Biochemist: The target is 2-iminobutanoate/2-iminopropanoate deaminase.

Its sequence: MSKTIATENAPAAIGPYVQGVDLGSMVITSGQIPVDPKTGAVAEDVSAQARQSLENVKAIVEAAGLKVGDIVKTTVFVKDLNDFATVNATYEAFFTEHNATFPARSCVEVARLPKDVKIEIEAIAVRR

The starting minibinder: GSNKDYDYFEYTFRFRTKDGELVTIPNLQPLNIKKDYDPEEVAEAEREQLREALGDFQVGEVELVSIRRLN

Backbone model:
């Protein structure tokens, strides 16, 4: 039986979706745009945006009782694949700082993201 | 930016969970055409990375099902 995940430490769901779903053995997050959940702001540079999206994913995963190290798959949506090197550096630092194994990953360039942000990240984590 | 600098590959993996479920996962990877890449070597690296990430959540082998160039 699935459960809805809701936390104040990630941006509130403002439409017909939830922040994440806990399926028991697996947790799936919604796509996380880089909105700061406390201020509602979006940073300008892509490195700060990548960090914020990952922090929002982390908050949802932790609300389900799991850790960054339990993330096994991510999907990264970028507005401009020319940012890929900068995104990768931030992404690598994030998982390394959490002593986490790198998850499997898809990365694709998209026509546009909500609020014209540069990046959106979603994740799948597993309960071991 | 321009997708002209990247080839897209879909690497499909399959594994069995500790609860007996069979899971198939596609991974989409942009590979920079200016770098010398071998899709088979990338697939094996990705397979091993997925195995390590899954740990004891999966049983048996993580299987590479297919490699597909999308562009």
């Amino acid at each position: 039986m699935s459960k809805t995940i809701a936390t104040e430490n990630a941006p509130a769901a403002i439409g017909p979706y939830v922040q994440g779903v806990d399926l028991g053995s697996m947790v799936i997050t919604s796509g996380q745009i880089p909105v700061d959940p406390k201020t509602g702001a979006v940073a300008e540079d892509v490195s700060a945006q990548a960090r914020q999206s990952l922090e929002n994913v982390k908050a949802i995963v932790e609300a389900a009782g799991l850790k960054v190290g339990d993330i096994v798959k991510t999907t990264v949506f970028v507005k401009d694949l020319n940012d890929f090197a900068t995104v990768n550096a931030t992404y690598e630092a994030f998982f390394t700082e959490h002593n986490a194994t790198f998850p499997a990953r898809s990365c694709v360039e998209v026509a546009r993201l909500p609020k014209d942000v540069k990046i959106e990240i979603e994740a799948i984590a597993v309960r071991r | 930016g321009s997708n002209k600098d990247y080839d897209y590959f879909e690497y499909t993996f399959r594994f069995r969970t500790k609860d007996g479920e069979l899971v198939t996962i596609p991974n989409l990877q942009p590979l920079n055409i200016k770098k010398d890449y071998d899709p088979e070597e990338v697939a094996e690296a990705e397979r091993e990375q997925l195995r390590e990430a899954l740990g004891d959540f999966q049983v048996g082998e993580v299987e590479l099902v297919s490699i597909r160039r999308l562009n």

Structural biologist: All structures and binding outcomes here are computed predictions, untested by experiment.

Biochemist: Is the binder mutation G55W affinity-enhancing, affinity-reducing or neutral?

Structural biologist: Strongly affinity-reducing, by prediction. The binder's loop residue G55 only grazes target R128, and with tryptophan there is no reliable model of the complex. The loop may need glycine's flexibility or small size. The starting design remains our template, the best so far.

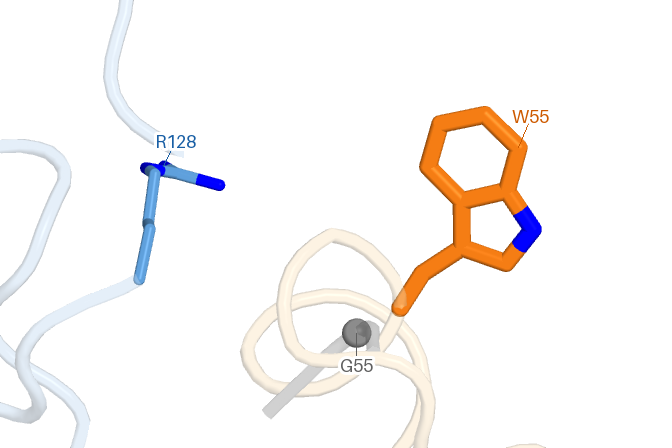
G55W near target R128, with the old residue gray, the new one orange and the target's residues blue. Only one of the repeated predictions is pictured each time, with dashes for its possible hydrogen bonds; the text goes by what most predictions agree on, which may be fewer bonds.

Biochemist: Does the variant with N27H and L28W bind less well than the template?

Structural biologist: No, it is predicted to bind better, and becomes the template. On the binder's second strand, H27 trades asparagine's hydrogen bond to target K73 for packing against K73, A104 and R105, plus a hydrogen bond to R105's backbone. W28 keeps leucine's backbone hydrogen bonds to target S106 and C107 and its contact with V108, and also rests against S106. The rings probably cover this target strand more fully, though neither can be credited alone.

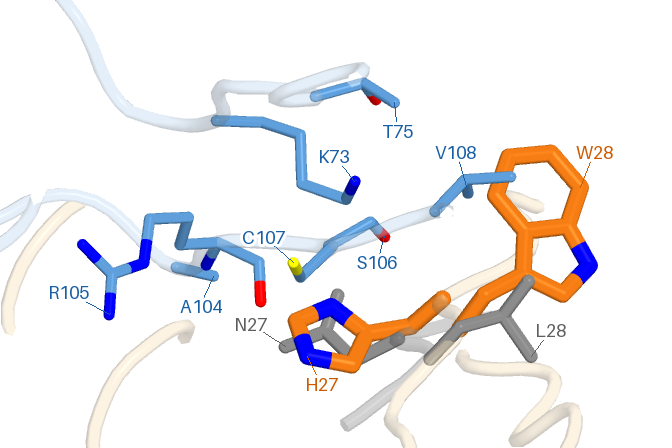
N27H and L28W with target K73, T75 and A104 through V108.

Biochemist: Does F57E weaken or strengthen the association?

Structural biologist: It greatly weakens the predicted association. The binder's loop residue F57 lies against target S25, M26 and V126, whereas the glutamate variant has no dependable placement. A charge probably suits this largely nonpolar patch poorly. F57 stays.

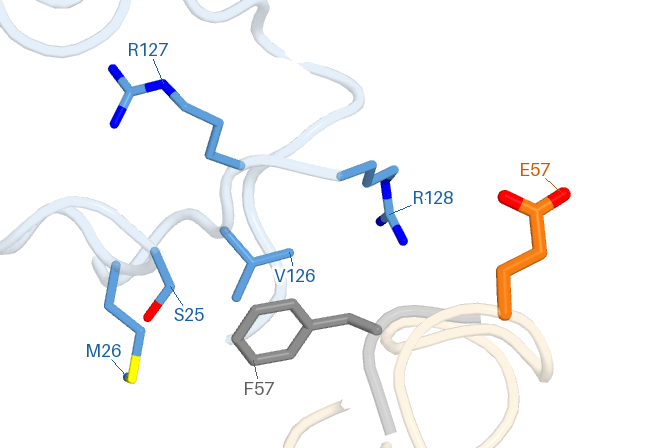
F57E laid onto the earlier design's pose, near target S25, M26 and V126.

Biochemist: How would you categorise V23N with W28K?

Structural biologist: As sharply reducing predicted affinity, so both are dropped. In the template's second strand, V23 only brushes target M26, while W28 covers target S106 and V108. The variant cannot be placed confidently. I suspect the lost ring, but this step doesn't separate the mutations.

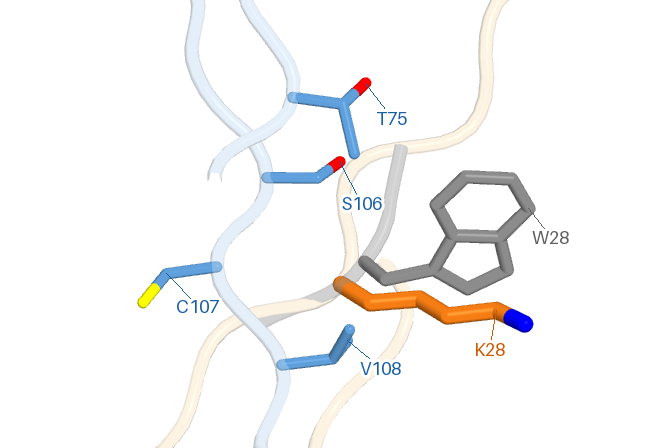
W28K beside target T75, S106, C107 and V108.

Biochemist: Does pairing W28S with E46Q make it bind less well?

Structural biologist: Yes, far less well in the prediction, and the template stands. E46, on the binder's first helix, has only marginal contact with target R105, and serine is probably too small to replace tryptophan against target V108. No trustworthy complex emerges to show new contacts.

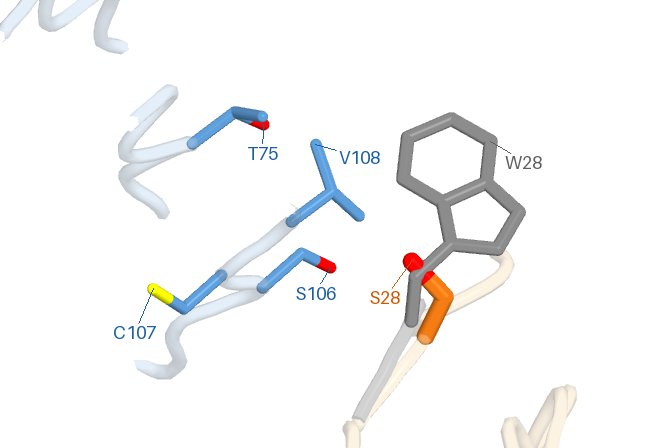
W28S beside target T75, S106, C107 and V108.

Biochemist: Do D19N and L50F together weaken or strengthen binding?

Structural biologist: They strengthen predicted binding, and both enter the template. Binder loop position 19 skims target S25 before and after. On the helix, L50 meets target A104, while F50 also reaches K73, which binder H27 no longer touches. Binder A53 gains contact with target P103. The larger ring plausibly fills the space beside lysine's hydrocarbon stem, though D19N may contribute.

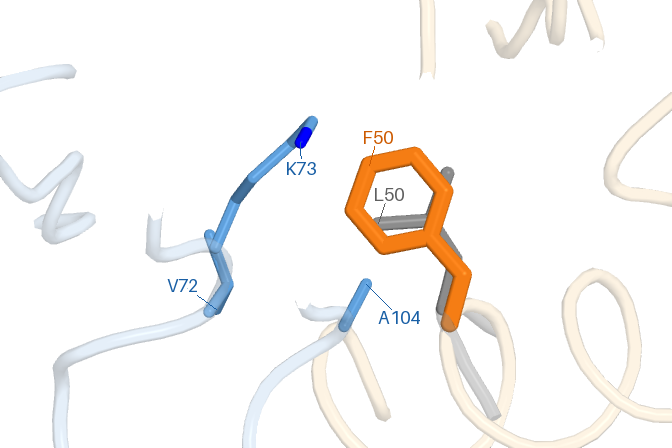
L50F among target V72, K73 and A104.

Biochemist: Which category fits N19L with G55K?

Structural biologist: Affinity-reducing, as modelled, so neither loop mutation is kept. L19 still only skims target S25, and K55 finds no steady partner where glycine grazes target R128. Despite some new packing elsewhere, binder A53 and L54 lose their backbone hydrogen bonds to R128. Replacing glycine may disturb the end of the helix.

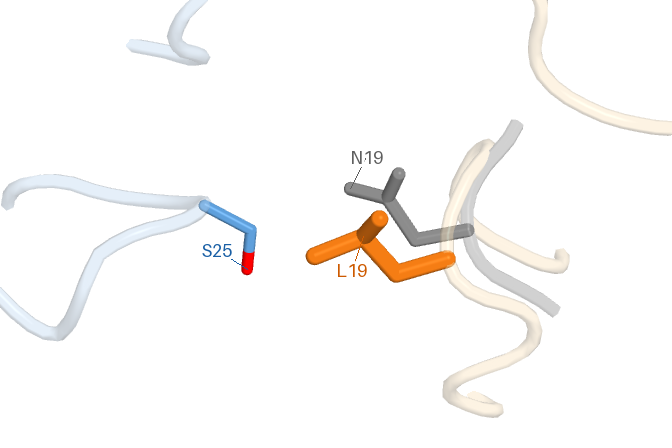
N19L next to target S25.

Biochemist: Does W28S alone bind less well than the template?

Structural biologist: Yes, its predicted binding is far poorer. Serine preserves the backbone hydrogen bonds to target S106 and C107 but loses the packing on S106 and V108, and neighbouring binder H27 lets go of target R105. Strand pairing apparently needs side-chain support here, so W28 stays.

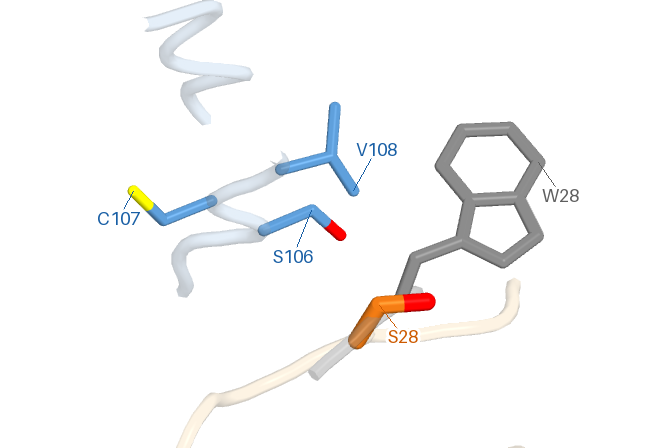
W28S with target S106, C107 and V108.

Biochemist: Does P30R loosen or tighten the association?

Structural biologist: It is expected to loosen it greatly, so P30 stays. This second-strand proline sits against target L81 and C107. Arginine keeps both contacts and adds target F84, but binder W28 loses target V108. A flexible, charged chain may fit this nonpolar patch less well than a rigid ring.

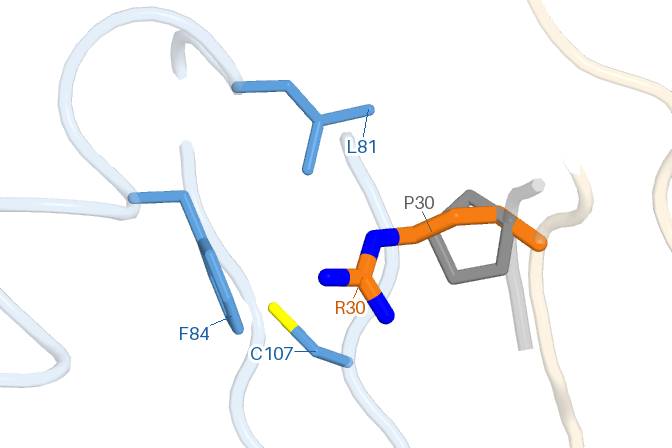
P30R among target L81, F84 and C107.

Biochemist: Is K18T enhancing, reducing or neutral for affinity?

Structural biologist: Reducing, by prediction. The binder's loop residue K18 lies along target R128 and hydrogen-bonds to its backbone, whereas threonine makes no lasting target contact, probably for lack of reach. Binder I25 also loses target K73. The template keeps lysine.

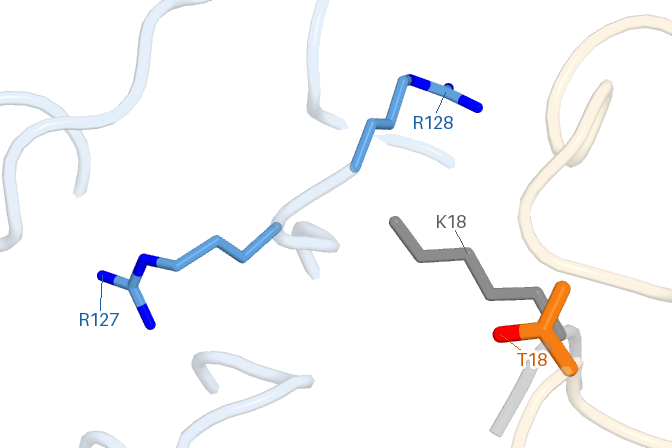
K18T near target R127 and R128.

Biochemist: Is binding poorer with F50I and L54M?

Structural biologist: Yes, much poorer in the model, and both helix mutations are discarded. M54 retains leucine's contact with target V72 and backbone hydrogen bond to R128. I50 hardly reaches target A104 and loses K73. That points to the missing ring, without clearing methionine.

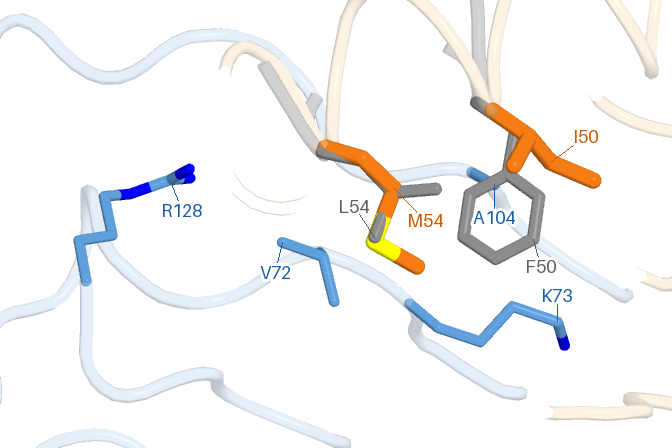
F50I and L54M with target V72, K73, A104 and R128.

Biochemist: Does W28E weaken or strengthen the association?

Structural biologist: It weakens the computed association severely, so the template is unchanged. Like serine, glutamate keeps the backbone bonds to target S106 and C107 but gives up the packing on S106 and V108. A carboxylate seems a poor substitute for a broad aromatic face.

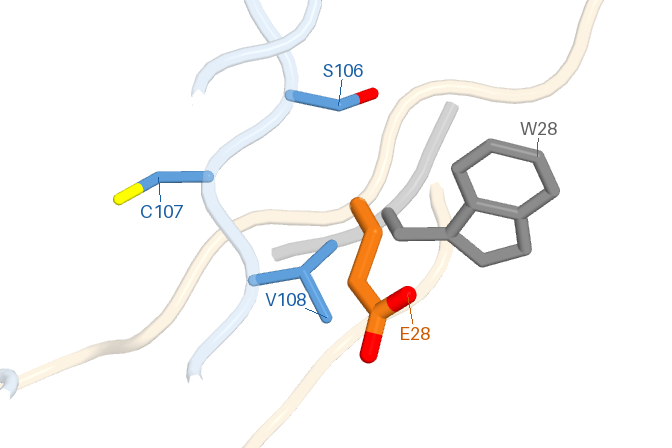
W28E beside target S106, C107 and V108.

Biochemist: How do you classify N19D with H27N, both returns to starting residues?

Structural biologist: As strongly reducing predicted affinity, so neither is adopted. D19 loses a faint contact with target S25. N27 hydrogen-bonds to target K73 and the R105 backbone but lacks histidine's packing on A104 and R105. Binder A53 also slips off target V72 and P103. The added hydrogen bond apparently cannot compensate, though either mutation could be responsible.

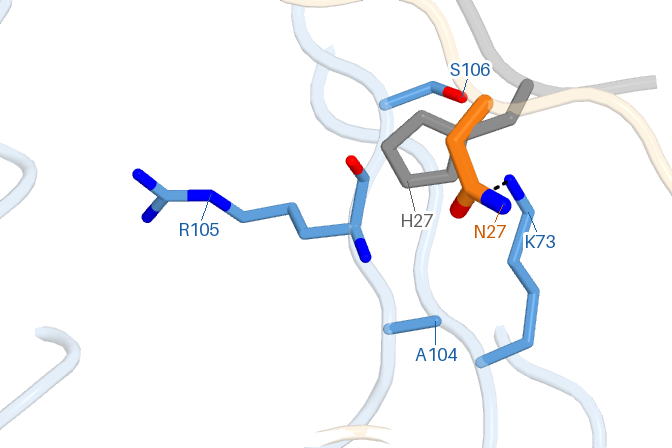
H27N among target K73, A104, R105 and S106.

Biochemist: Does the variant with H27D and W28Q bind less well?

Structural biologist: Yes, far less well by prediction, and the template keeps both rings. D27 retains histidine's contacts and adds target K73. Q28 holds the backbone bonds and still lies against target S106, but misses V108. That loss echoes W28S and W28E, although aspartate may also cost something.

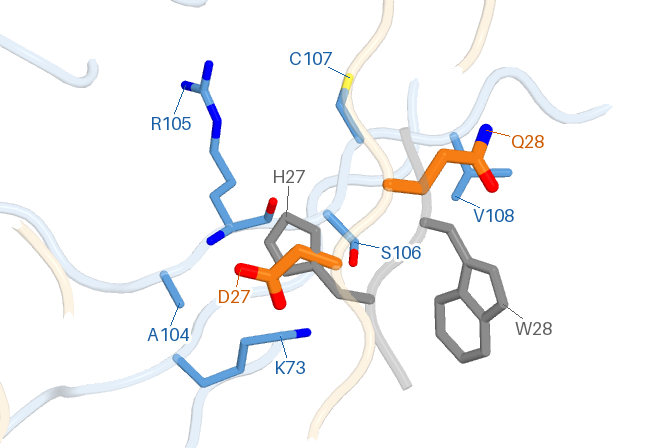
H27D and W28Q with target K73 and A104 through V108.

Biochemist: Is the association weaker or stronger with Q29I?

Structural biologist: Stronger, as predicted, and I29 joins the template. Glutamine at this second-strand position only brushes target R105, S106 and C107, and isoleucine just grazes R105. Binder N3 gains packing on target E109, while binder H27 shifts from target A104 and R105 to K73. These contacts don't clearly explain the gain; perhaps beta-branched isoleucine steadies the strand.

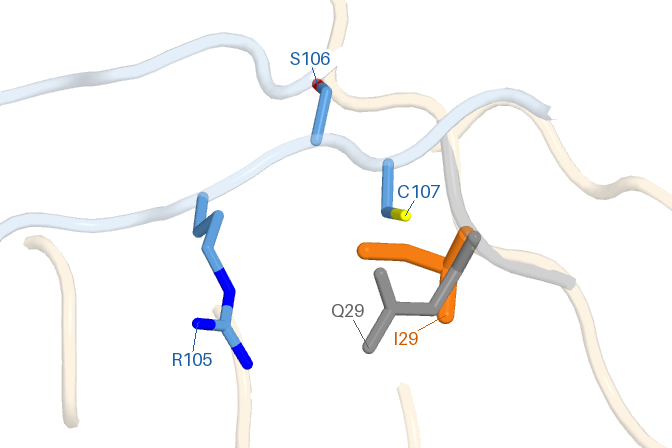
Q29I near target R105, S106 and C107.

Biochemist: What category does N3D with P30V fall into?

Structural biologist: Strongly affinity-reducing in the model, so neither is retained. The binder's loop residue N3 packs against and hydrogen-bonds with target E109, whereas D3 has no stable contact, possibly through charge repulsion. V30 keeps proline's contact with target L81 but loses C107. Either loss could matter.

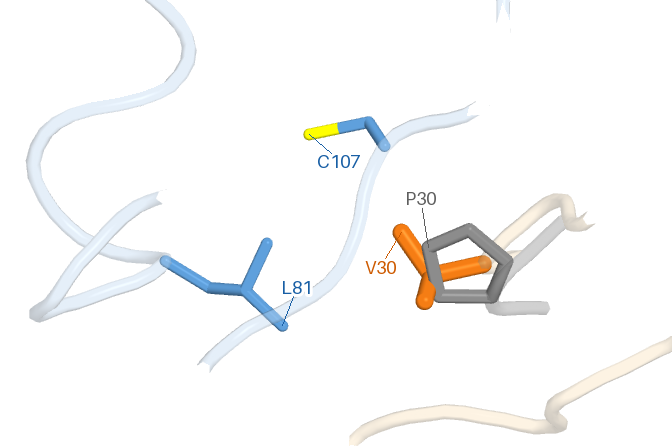
P30V beside target L81 and C107.

Biochemist: Which design is best overall?

Structural biologist: The template carrying D19N, N27H, L28W, Q29I and L50F. Its interface is modelled confidently, and it is predicted to bind far better than the starting design.

Its sequence: GSNKDYDYFEYTFRFRTKNGELVTIPHWIPLNIKKDYDPEEVAEAEREQFREALGDFQVGEVELVSIRRLN

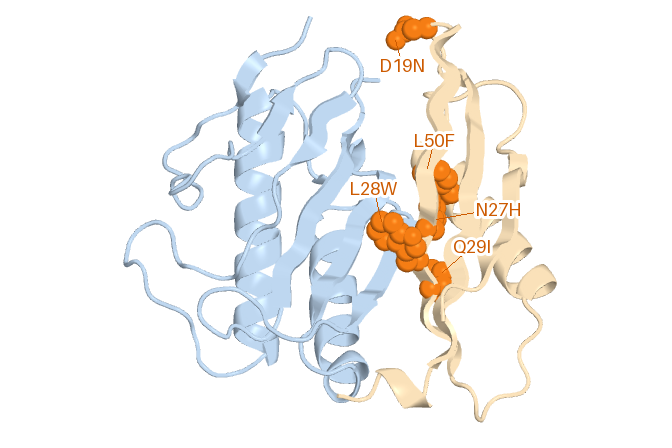
The whole final complex, with the target pale blue, the binder pale orange and side chains that differ from the start as orange spheres.

Biochemist: What does this target want from a binder?

Structural biologist: The predictions favor a strand whose backbone bonds to target S106 and C107, supported by side-chain packing. On the binder, that means tryptophan at 28 over target V108, histidine at 27 near target K73, and compact proline at 30 against target L81 and C107. Isoleucine at 29 helps despite little direct contact.

They also favor nonpolar side chains on the binder's helix and following loop: phenylalanine at 50 against target A104, A53 and L54 against target V72, and phenylalanine at 57 over target M26 and V126. At the edges, binder K18 reaches target R128, and neutral binder N3 hydrogen-bonds with target E109.

On the binder, they disfavor small or charged replacements at 28, arginine at 30, glutamate at 57, threonine at 18 and bulk in place of G55. The preferences at 3, 27 and 50 are less certain, because those positions change only alongside other mutations.